Interviewer: The target is Protein enhancer of rudimentary, with this sequence: MSHTILLVQPGARPETRTYCDYESVNECMEGVCKIYEEHLKRRNPNTPTITYDISQLFDFIDTLIDISCLVYQKSTNTYAPYNKDWIKEKIYVLLRQAAFSPNA

The starting nanobody is: QVQLVETGGGLVQPGGSLRLSCTASGFTFSDHAMRWVRQAPGKGLEWLSGIFYRVALATYADSVKGRFTISRDNAKNTLYLQMNSLQPDDTAVYFCAADSSYDGIGLESIDGLDYWGQGTQVTVSS

A model of the two together, with the target as the first chain:
Amino acid sequence: MSHTILLVQPGARPETRTYCDYESVNECMEGVCKIYEEHLKRRNPNTPTITYDISQLFDFIDTLIDISCLVYQKSTNTYAPYNKDWIKEKIYVLLRQAAFSPNA
Amino acid sequence: QVQLVETGGGLVQPGGSLRLSCTASGFTFSDHAMRWVRQAPGKGLEWLSGIFYRVALATYADSVKGRFTISRDNAKNTLYLQMNSLQPDDTAVYFCAADSSYDGIGLESIDGLDYWGQGTQVTVSS
């Protein structure tokens, strides 16, 4: 598993910058989803359940001023940076990955 | 004893709406990704939608995107499918399903699904 640092700037002001760290890329991608879920909960506090699709999530990601992640590379003992498009692709892969479905 | 029971099917006219429910028992519902799958007369199984359990992310087949909405209520062990703008081609038996794994990663596949309901009939005709 690769330690992964998520970097987010939700708004134009630099003080909105934040980071979170995760034990793996998959946990980081789930973390991105949970950021959107908290956004939905704040906008819809009277809704007891929420659901969303990947297009809604990607539209939300596009509203952020910046989002990226740093993924630990064991072979070099360094962190490689990945941008918003890579993050979107990894989330999409998690949903469709044949290796995650035993016989897909 | 694992059990999935679909309800809410019936006869509806084109353009109409139905809400399907799937009540689960015999396993920890909140630990499993859930899917809706249908089988039209004389056809194979068609995956429609999936919803993850770790986050509320859902996916849809192109044939139903924009018309169908999957949701779940983990407190009630219930999966839902809201179906709007129904057309005759939507006539089928609708199943809810899950795999026995807690991982649930492959939301857009019917392969490896071990837990199935008996299905509920939806008929769209004038």
């Amino acid at each position: 598993m690769s330690h992964t640092i998520l970097l987010v700037q939700p708004g134009a002001r630099p003080e909105t910058r934040t980071y979170c760290d995760y034990e793996s890329v998959n946990e980081c991608m789930e973390g991105v989803c949970k950021i959107y879920e908290e956004h939905l909960k704040r906008r819809n506090p009277n809704t007891p359940t929420i659901t969303y699709d990947i297009s809604q999530l990607f539209d939300f990601i596009d509203t952020l001023i910046d989002i990226s992640c740093l993924v630990y590379q064991k072979s070099t003992n360094t962190y490689a940076p990945y941008n918003k498009d890579w993050i979107k692709e990894k989330i999409y892969v998690l949903l469709r990955q044949a290796a995650f479905s035993p016989n897909a | 004893q694992v059990q999935l029971v679909e309800t809410g099917g019936g006869l509806v006219q084109p353009g109409g709406s139905l809400r399907l429910s799937c009540t689960a028992s015999g396993f920890t519902f909140s630990d499993h990704a859930m899917r809706w799958v249908r089988q039209a007369p004389g056809k194979g199984l068609e995956w429609l939608s999936g919803i993850f359990y770790r986050v509320a992310l859902a996916t849809y087949a192109d044939s139903v995107k924009g018309r169908f909405t999957i949701s779940r209520d983990n407190a009630k062990n219930t999966l839902y499918l809201q179906m709007n703008s129904l057309q005759p081609d939507d006539t089928a038996v609708y199943f809810c399903a899950a795999d026995s794994s807690y991982d649930g990663i492959g939301l857009e596949s019917i392969d490896g699904l071990d837990y199935w309901g008996q299905g509920t009939q939806v008929t769209v005709s004038s």

Designer: All structures and binding effects here are computed, and only experiments could confirm them.

Interviewer: Which way does affinity move with Leu57Lys, in the binder's CDR2 loop?

Designer: Sharply downward, by prediction. Leu57 rests against the target's Tyr52, Asp53, Ile54 and Leu95, while the lysine variant has no reliable bound arrangement. This largely oily patch probably resists burying a charge. The starting design remains the template, meaning the best so far, on which each replacement is made.

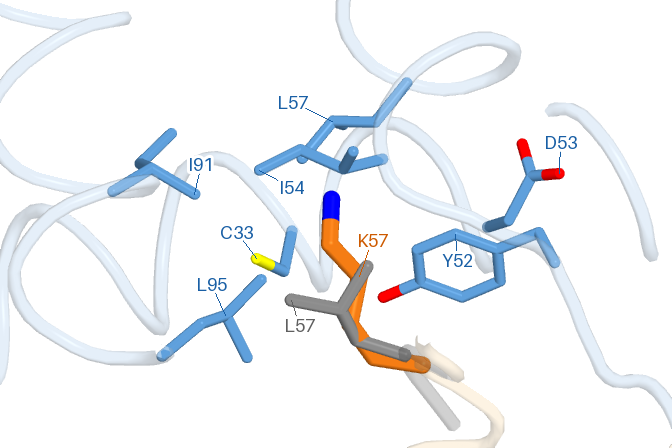
Leu57Lys is overlaid on the template's pose near target Tyr52, Ile54 and Leu95, with the old side chain gray, the new one orange and target residues blue. Here and below, any dashes link polar atoms that lie close in one sampled model; the discussion ignores those that don't recur across predictions.

Interviewer: How would you characterise Leu57Gly?

Designer: Predicted binding is impaired. Glycine removes the side chain that fills that patch, and the nanobody's placement becomes uncertain. Losing the packing appears costly even without adding a charge.

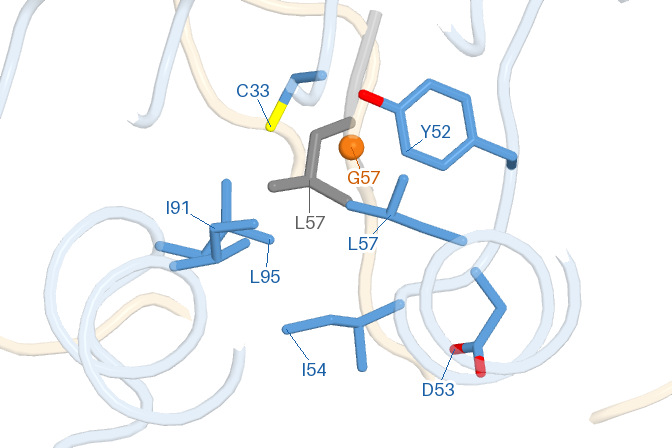
Leu57Gly is shown with target Tyr52, Asp53, Ile54 and Leu95.

Interviewer: Is binding preserved with Asp111Asn, in CDR3?

Designer: No, it is predicted to fall. The binder's Asp111 has no steady contact with the target, yet its neutral counterpart leaves the complex poorly defined. The contacts don't explain this loss.

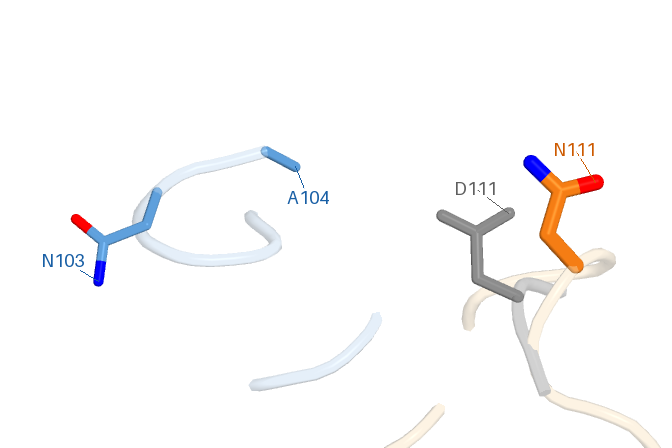
Asp111Asn is shown with target Asn103 and Ala104.

Interviewer: Where does Glu108Val, also in CDR3, take affinity?

Designer: Far lower, as modelled. The binder's Glu108 forms a salt bridge, a pairing of opposite charges, with Arg96 on a target helix. Valine cannot do that, which may be why no convincing complex emerges.

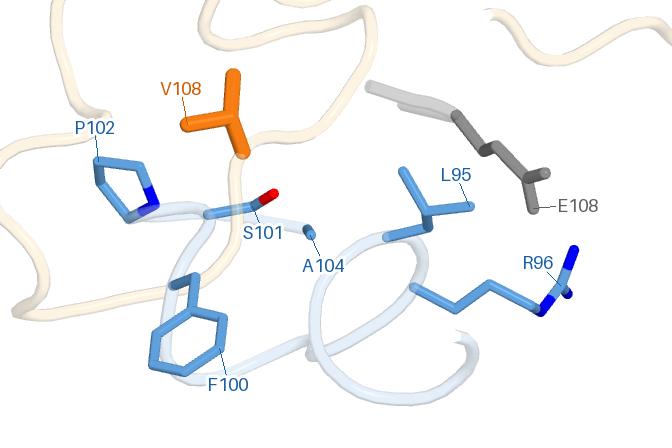
Glu108Val is overlaid on the template's pose near target Leu95, Arg96 and Phe100.

Interviewer: What is the outcome of Ala58Asn, in CDR2?

Designer: Severely impaired binding is predicted. The binder's Ala58 hydrogen bonds to target Tyr52, backbone to backbone, and the variant has no dependable placement. Such a bond brings the chains close, so asparagine may lack room.

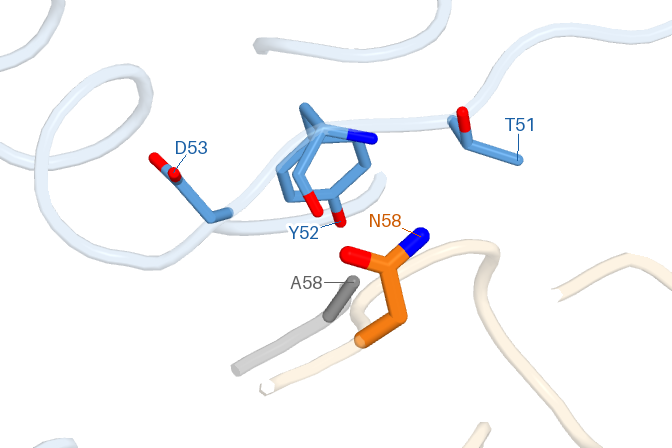
Ala58Asn is shown with target Thr51, Tyr52 and Asp53.

Interviewer: Does binding hold with Ala58Tyr?

Designer: No, it is expected to drop steeply. Tyrosine has the same backbone atoms to offer target Tyr52, but the variant cannot be placed with confidence. Its bulky ring plausibly obstructs the close approach that alanine allows.

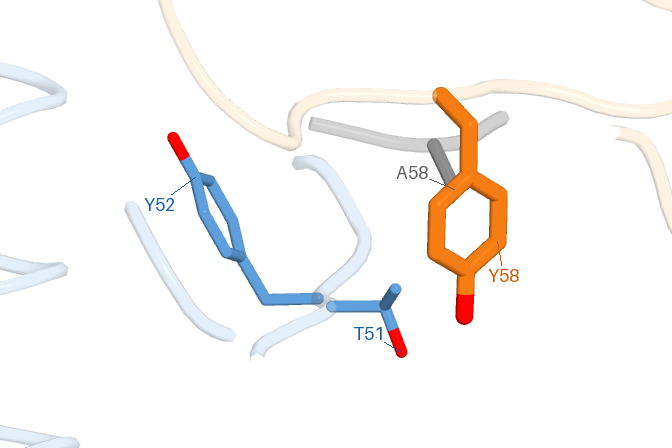
Ala58Tyr is shown with target Thr51 and Tyr52.

Interviewer: In which direction does Ala56Arg move affinity?

Designer: Downward, in the prediction. This CDR2 alanine uses its backbone to hydrogen bond with the target's Glu37, Thr51 and Tyr52, and nestles against Ile50 and Tyr52. With arginine, the binding arrangement is unclear. A long, charged side chain may disturb that fit, despite the opposite charge on nearby Glu37.

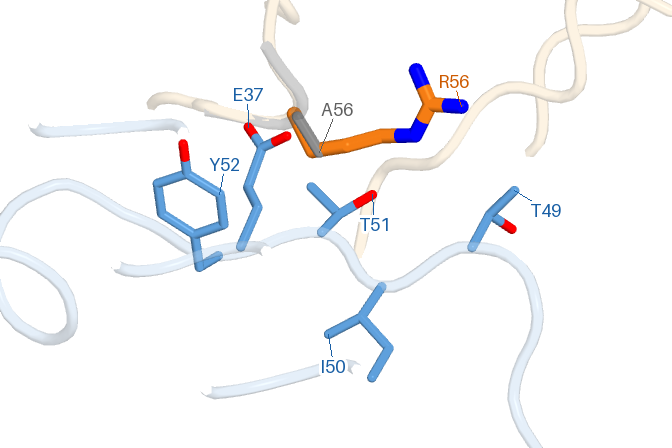
Ala56Arg is shown with target Glu37, Ile50, Thr51 and Tyr52.

Interviewer: Describe the outcome of Leu57Asn.

Designer: Computed binding is greatly impaired. Leucine's packing around target Tyr52 and Leu95 gives way to an unresolved interface. Asparagine and lysine both cost more than glycine, suggesting that a polar group in this patch is worse than a gap.

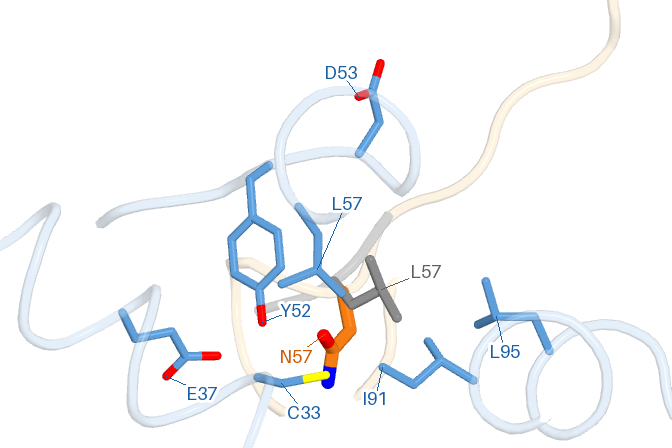
Leu57Asn is overlaid on the template's pose near target Tyr52, Ile91 and Leu95.

Interviewer: Is binding maintained with Ala58Asp?

Designer: No, a large loss is predicted. No trustworthy complex remains to show the backbone bond to target Tyr52. Aspartate, like asparagine and tyrosine, is larger than alanine, and shielding its charge from water could add a further penalty.

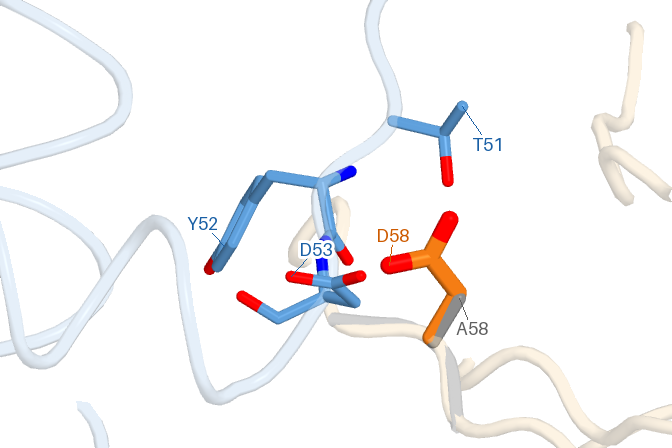
Ala58Asp is overlaid on the template's pose near target Thr51, Tyr52 and Asp53.

Interviewer: Which way does affinity go with Glu108Trp?

Designer: Steeply downward, as computed. The acid that pairs with target Arg96 is gone, and the nanobody has no settled position. Aromatic rings can stack against arginine, but that apparently cannot substitute for the salt bridge here.

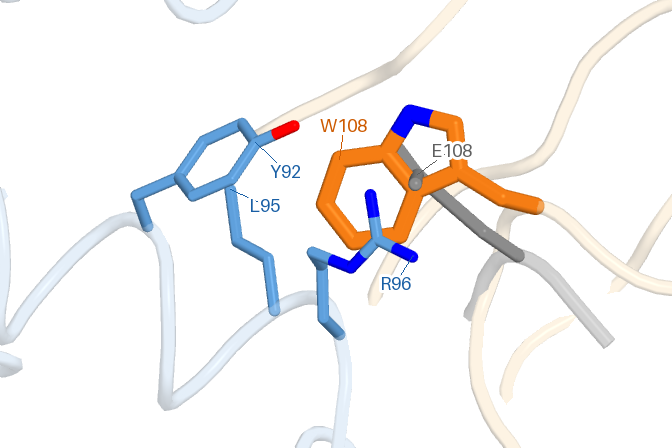
Glu108Trp is shown with target Tyr92, Leu95 and Arg96.

Interviewer: Characterise the effect of Arg54Leu, in CDR2.

Designer: Much weaker binding is expected. The binder's Arg54 lies against Glu30 on a target helix and forms a salt bridge with it. The leucine variant yields no credible complex, probably because a hydrocarbon side chain offers that acid no partner.

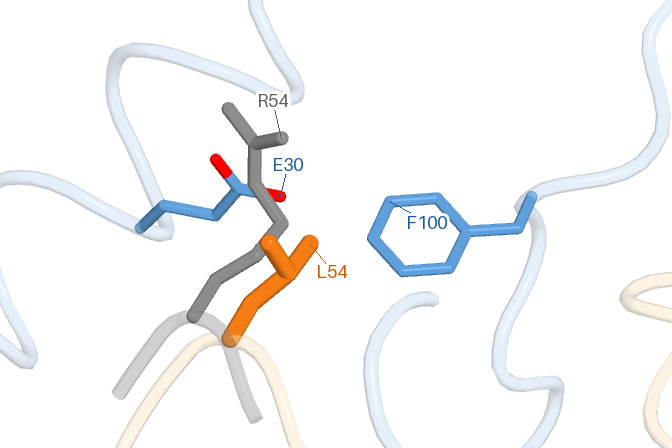
Arg54Leu is shown with target Glu30 and Phe100.

Interviewer: Does the Glu108His variant preserve binding?

Designer: No, modelled binding is reduced, though less than with valine or tryptophan. Histidine is polar but cannot form the salt bridge to target Arg96, and the interface is again uncertain. The missing negative charge is the likely common cause.

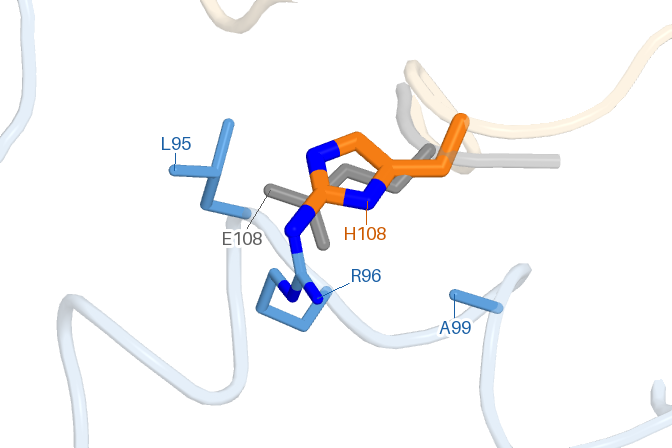
Glu108His is shown with target Leu95, Arg96 and Ala99.

Interviewer: Where does affinity move with Phe52Leu, in CDR2?

Designer: Strongly upward, by prediction. The binder's Phe52 only grazes target Glu30, whereas leucine settles against the target's Leu95, Ala99 and Phe100. A smaller, more flexible side chain seems to fit this hydrophobic surface, where a helix runs into a loop. Elsewhere, the binder's framework Ser71 gains contact with target Thr51, while binder Ala56 loses its backbone bond to that residue. This variant becomes the template.

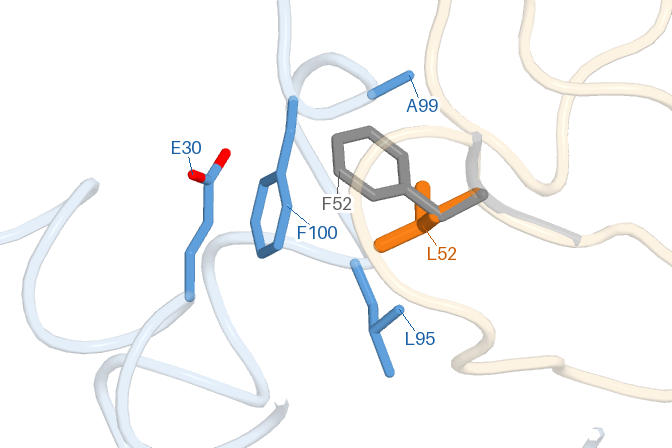
Phe52Leu is shown with target Glu30, Leu95, Ala99 and Phe100.

Interviewer: How does Ala58Ser fare against that template?

Designer: Predicted binding is impaired. Serine keeps the backbone bond to target Tyr52 and adds a hydrogen bond to target Thr51, but the binder's Ala56 loses its own backbone bond to Tyr52. Even an added hydroxyl may shift the backbone pairing enough to outweigh a new bond, so alanine stays.

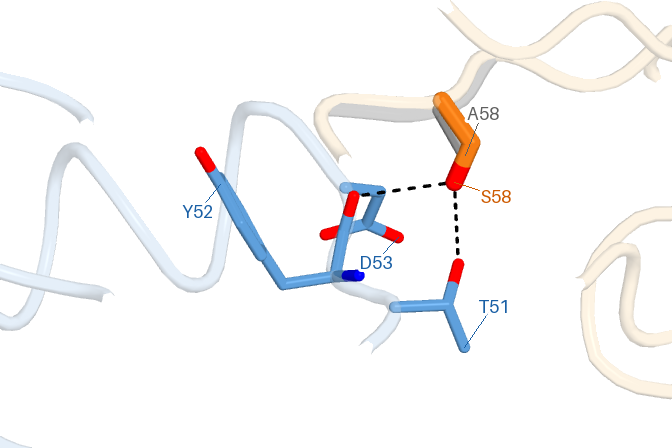
Ala58Ser is shown with target Thr51, Tyr52 and Asp53.

Interviewer: Is binding retained with Arg54Glu?

Designer: No, it is computed to weaken. Glutamate still touches target Glu30, but like charges now meet where there was a salt bridge. It does pair with target Lys34, while the binder's Tyr60 loses contact with target Asp53. The new pairing apparently fails to compensate, and, as with leucine, giving up the attraction to Glu30 looks costly.

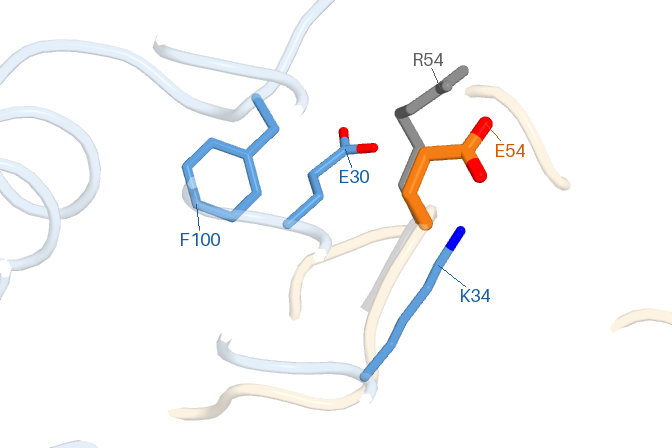
Arg54Glu is shown with target Glu30, Lys34 and Phe100.

Interviewer: Which direction does affinity take with Thr59Leu?

Designer: Downward, as modelled. This CDR2 threonine leans on target Leu95. Leucine meets target Ile54 instead, and the binder's Ala56 loses its packing against target Ile50. The larger side chain may nudge the loop out of place, even though its new neighbour is hydrophobic.

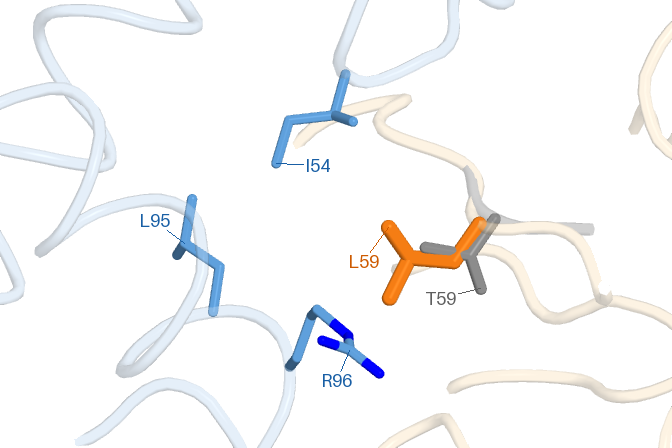
Thr59Leu is shown with target Ile54, Leu95 and Arg96.

Interviewer: What is the binding outcome of Tyr102Met, in CDR3?

Designer: Essentially unchanged, in the prediction. The binder's tyrosine sits against target Pro102, while methionine merely brushes target Phe100. The ring's contact with that target loop seems to contribute little. The template keeps tyrosine.

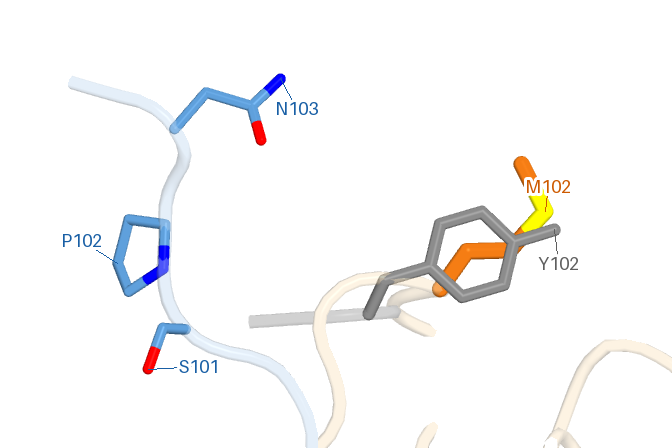
Tyr102Met is shown with target Ser101, Pro102 and Asn103.

Interviewer: Is binding preserved with Tyr53Asn, in CDR2?

Designer: Preserved and improved, by prediction. The binder's Tyr53 skims the target loop from Ala99 to Pro102, and asparagine keeps only a light touch on Ala99. The binder's Leu107 regains a backbone bond to target Leu95 that the starting design also has. Meanwhile, binder Leu52 loses its packing with target Phe100, and binder Tyr60 with target Asp53. Removing a bulky, loosely engaged ring may let the loops settle better. Asn53 joins Leu52 in the template.

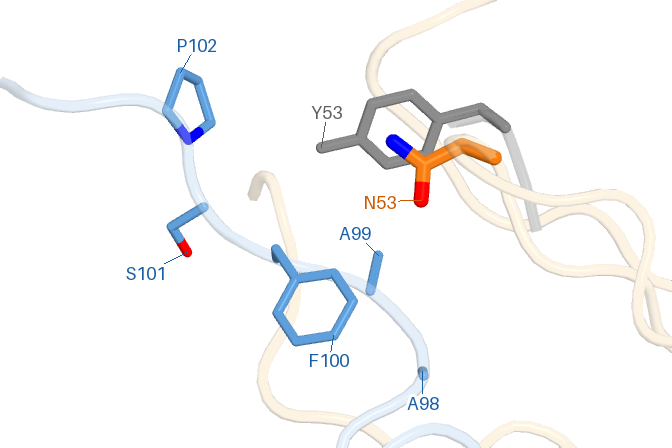
Tyr53Asn is shown with target Ala99, Phe100, Ser101 and Pro102.

Interviewer: Which way does Ala56Tyr move affinity?

Designer: Upward, as computed. Like alanine, tyrosine bonds through its backbone to the target's Glu37 and Tyr52 and rests against Ile50, though it no longer packs against Tyr52. Its uncharged ring may cover Ile50 better than alanine or arginine can, but the contacts alone don't explain the gain. This replacement is carried forward.

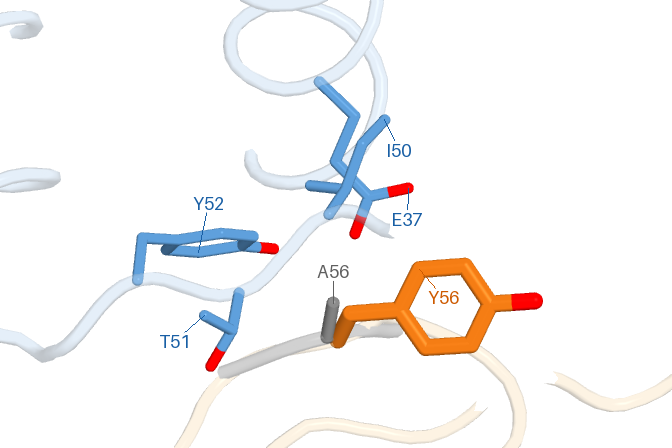
Ala56Tyr is shown with target Glu37, Ile50, Thr51 and Tyr52.

Interviewer: Which variant ranks highest overall?

Designer: The one combining Phe52Leu, Tyr53Asn and Ala56Tyr. It is predicted to bind far better than the starting design, with a confidently modelled interface.

Its sequence is: QVQLVETGGGLVQPGGSLRLSCTASGFTFSDHAMRWVRQAPGKGLEWLSGILNRVYLATYADSVKGRFTISRDNAKNTLYLQMNSLQPDDTAVYFCAADSSYDGIGLESIDGLDYWGQGTQVTVSS

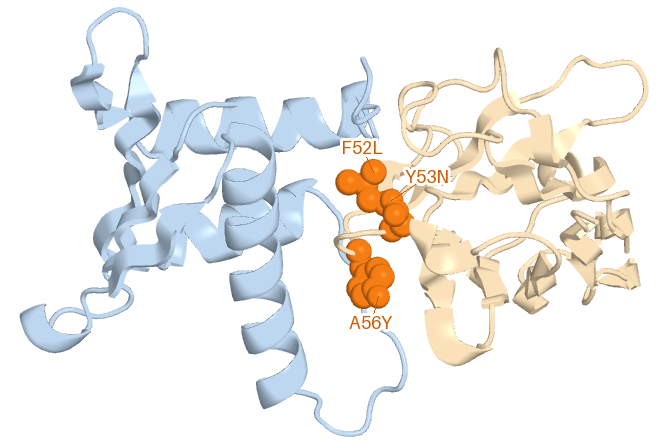
The whole final complex is shown with the target pale blue, the binder pale orange and the side chains changed by Phe52Leu, Tyr53Asn and Ala56Tyr as orange spheres.

Interviewer: What does this target want from a binder?

Designer: The predictions favor an interface centred on CDR2, with the backbone at binder positions 56 and 58 bonded to target Tyr52. Position 56 accepts tyrosine but disfavors arginine. Position 58 prefers alanine to every larger residue tried, even serine. Between them, the binder's Leu57 supplies hydrophobic packing against the target's Tyr52, Ile54 and Leu95.

They also favor leucine over phenylalanine at binder position 52, which in the final complex lies against target Leu94 and Ala98. Asparagine does better than tyrosine at 53, and threonine better than leucine at 59. Position 54 prefers a positive charge facing target Glu30, even with target Lys34 close by.

Other binder contacts in the final model go untested: Val55 meets the target helix around Cys33, framework Ile70, Ser71 and Asp73 meet the target loop at Thr49 and Thr51, Leu107 holds target Leu95, and Asp103 touches target Phe100 and Ser101.

The predictions argue for keeping the binder's acidic Glu108 and Asp111, although neither is a steady contact in the final complex. Above all, they argue against polar side chains at binder position 57, added bulk at 58, and hydrophobic replacements for the charges at 54 and 108.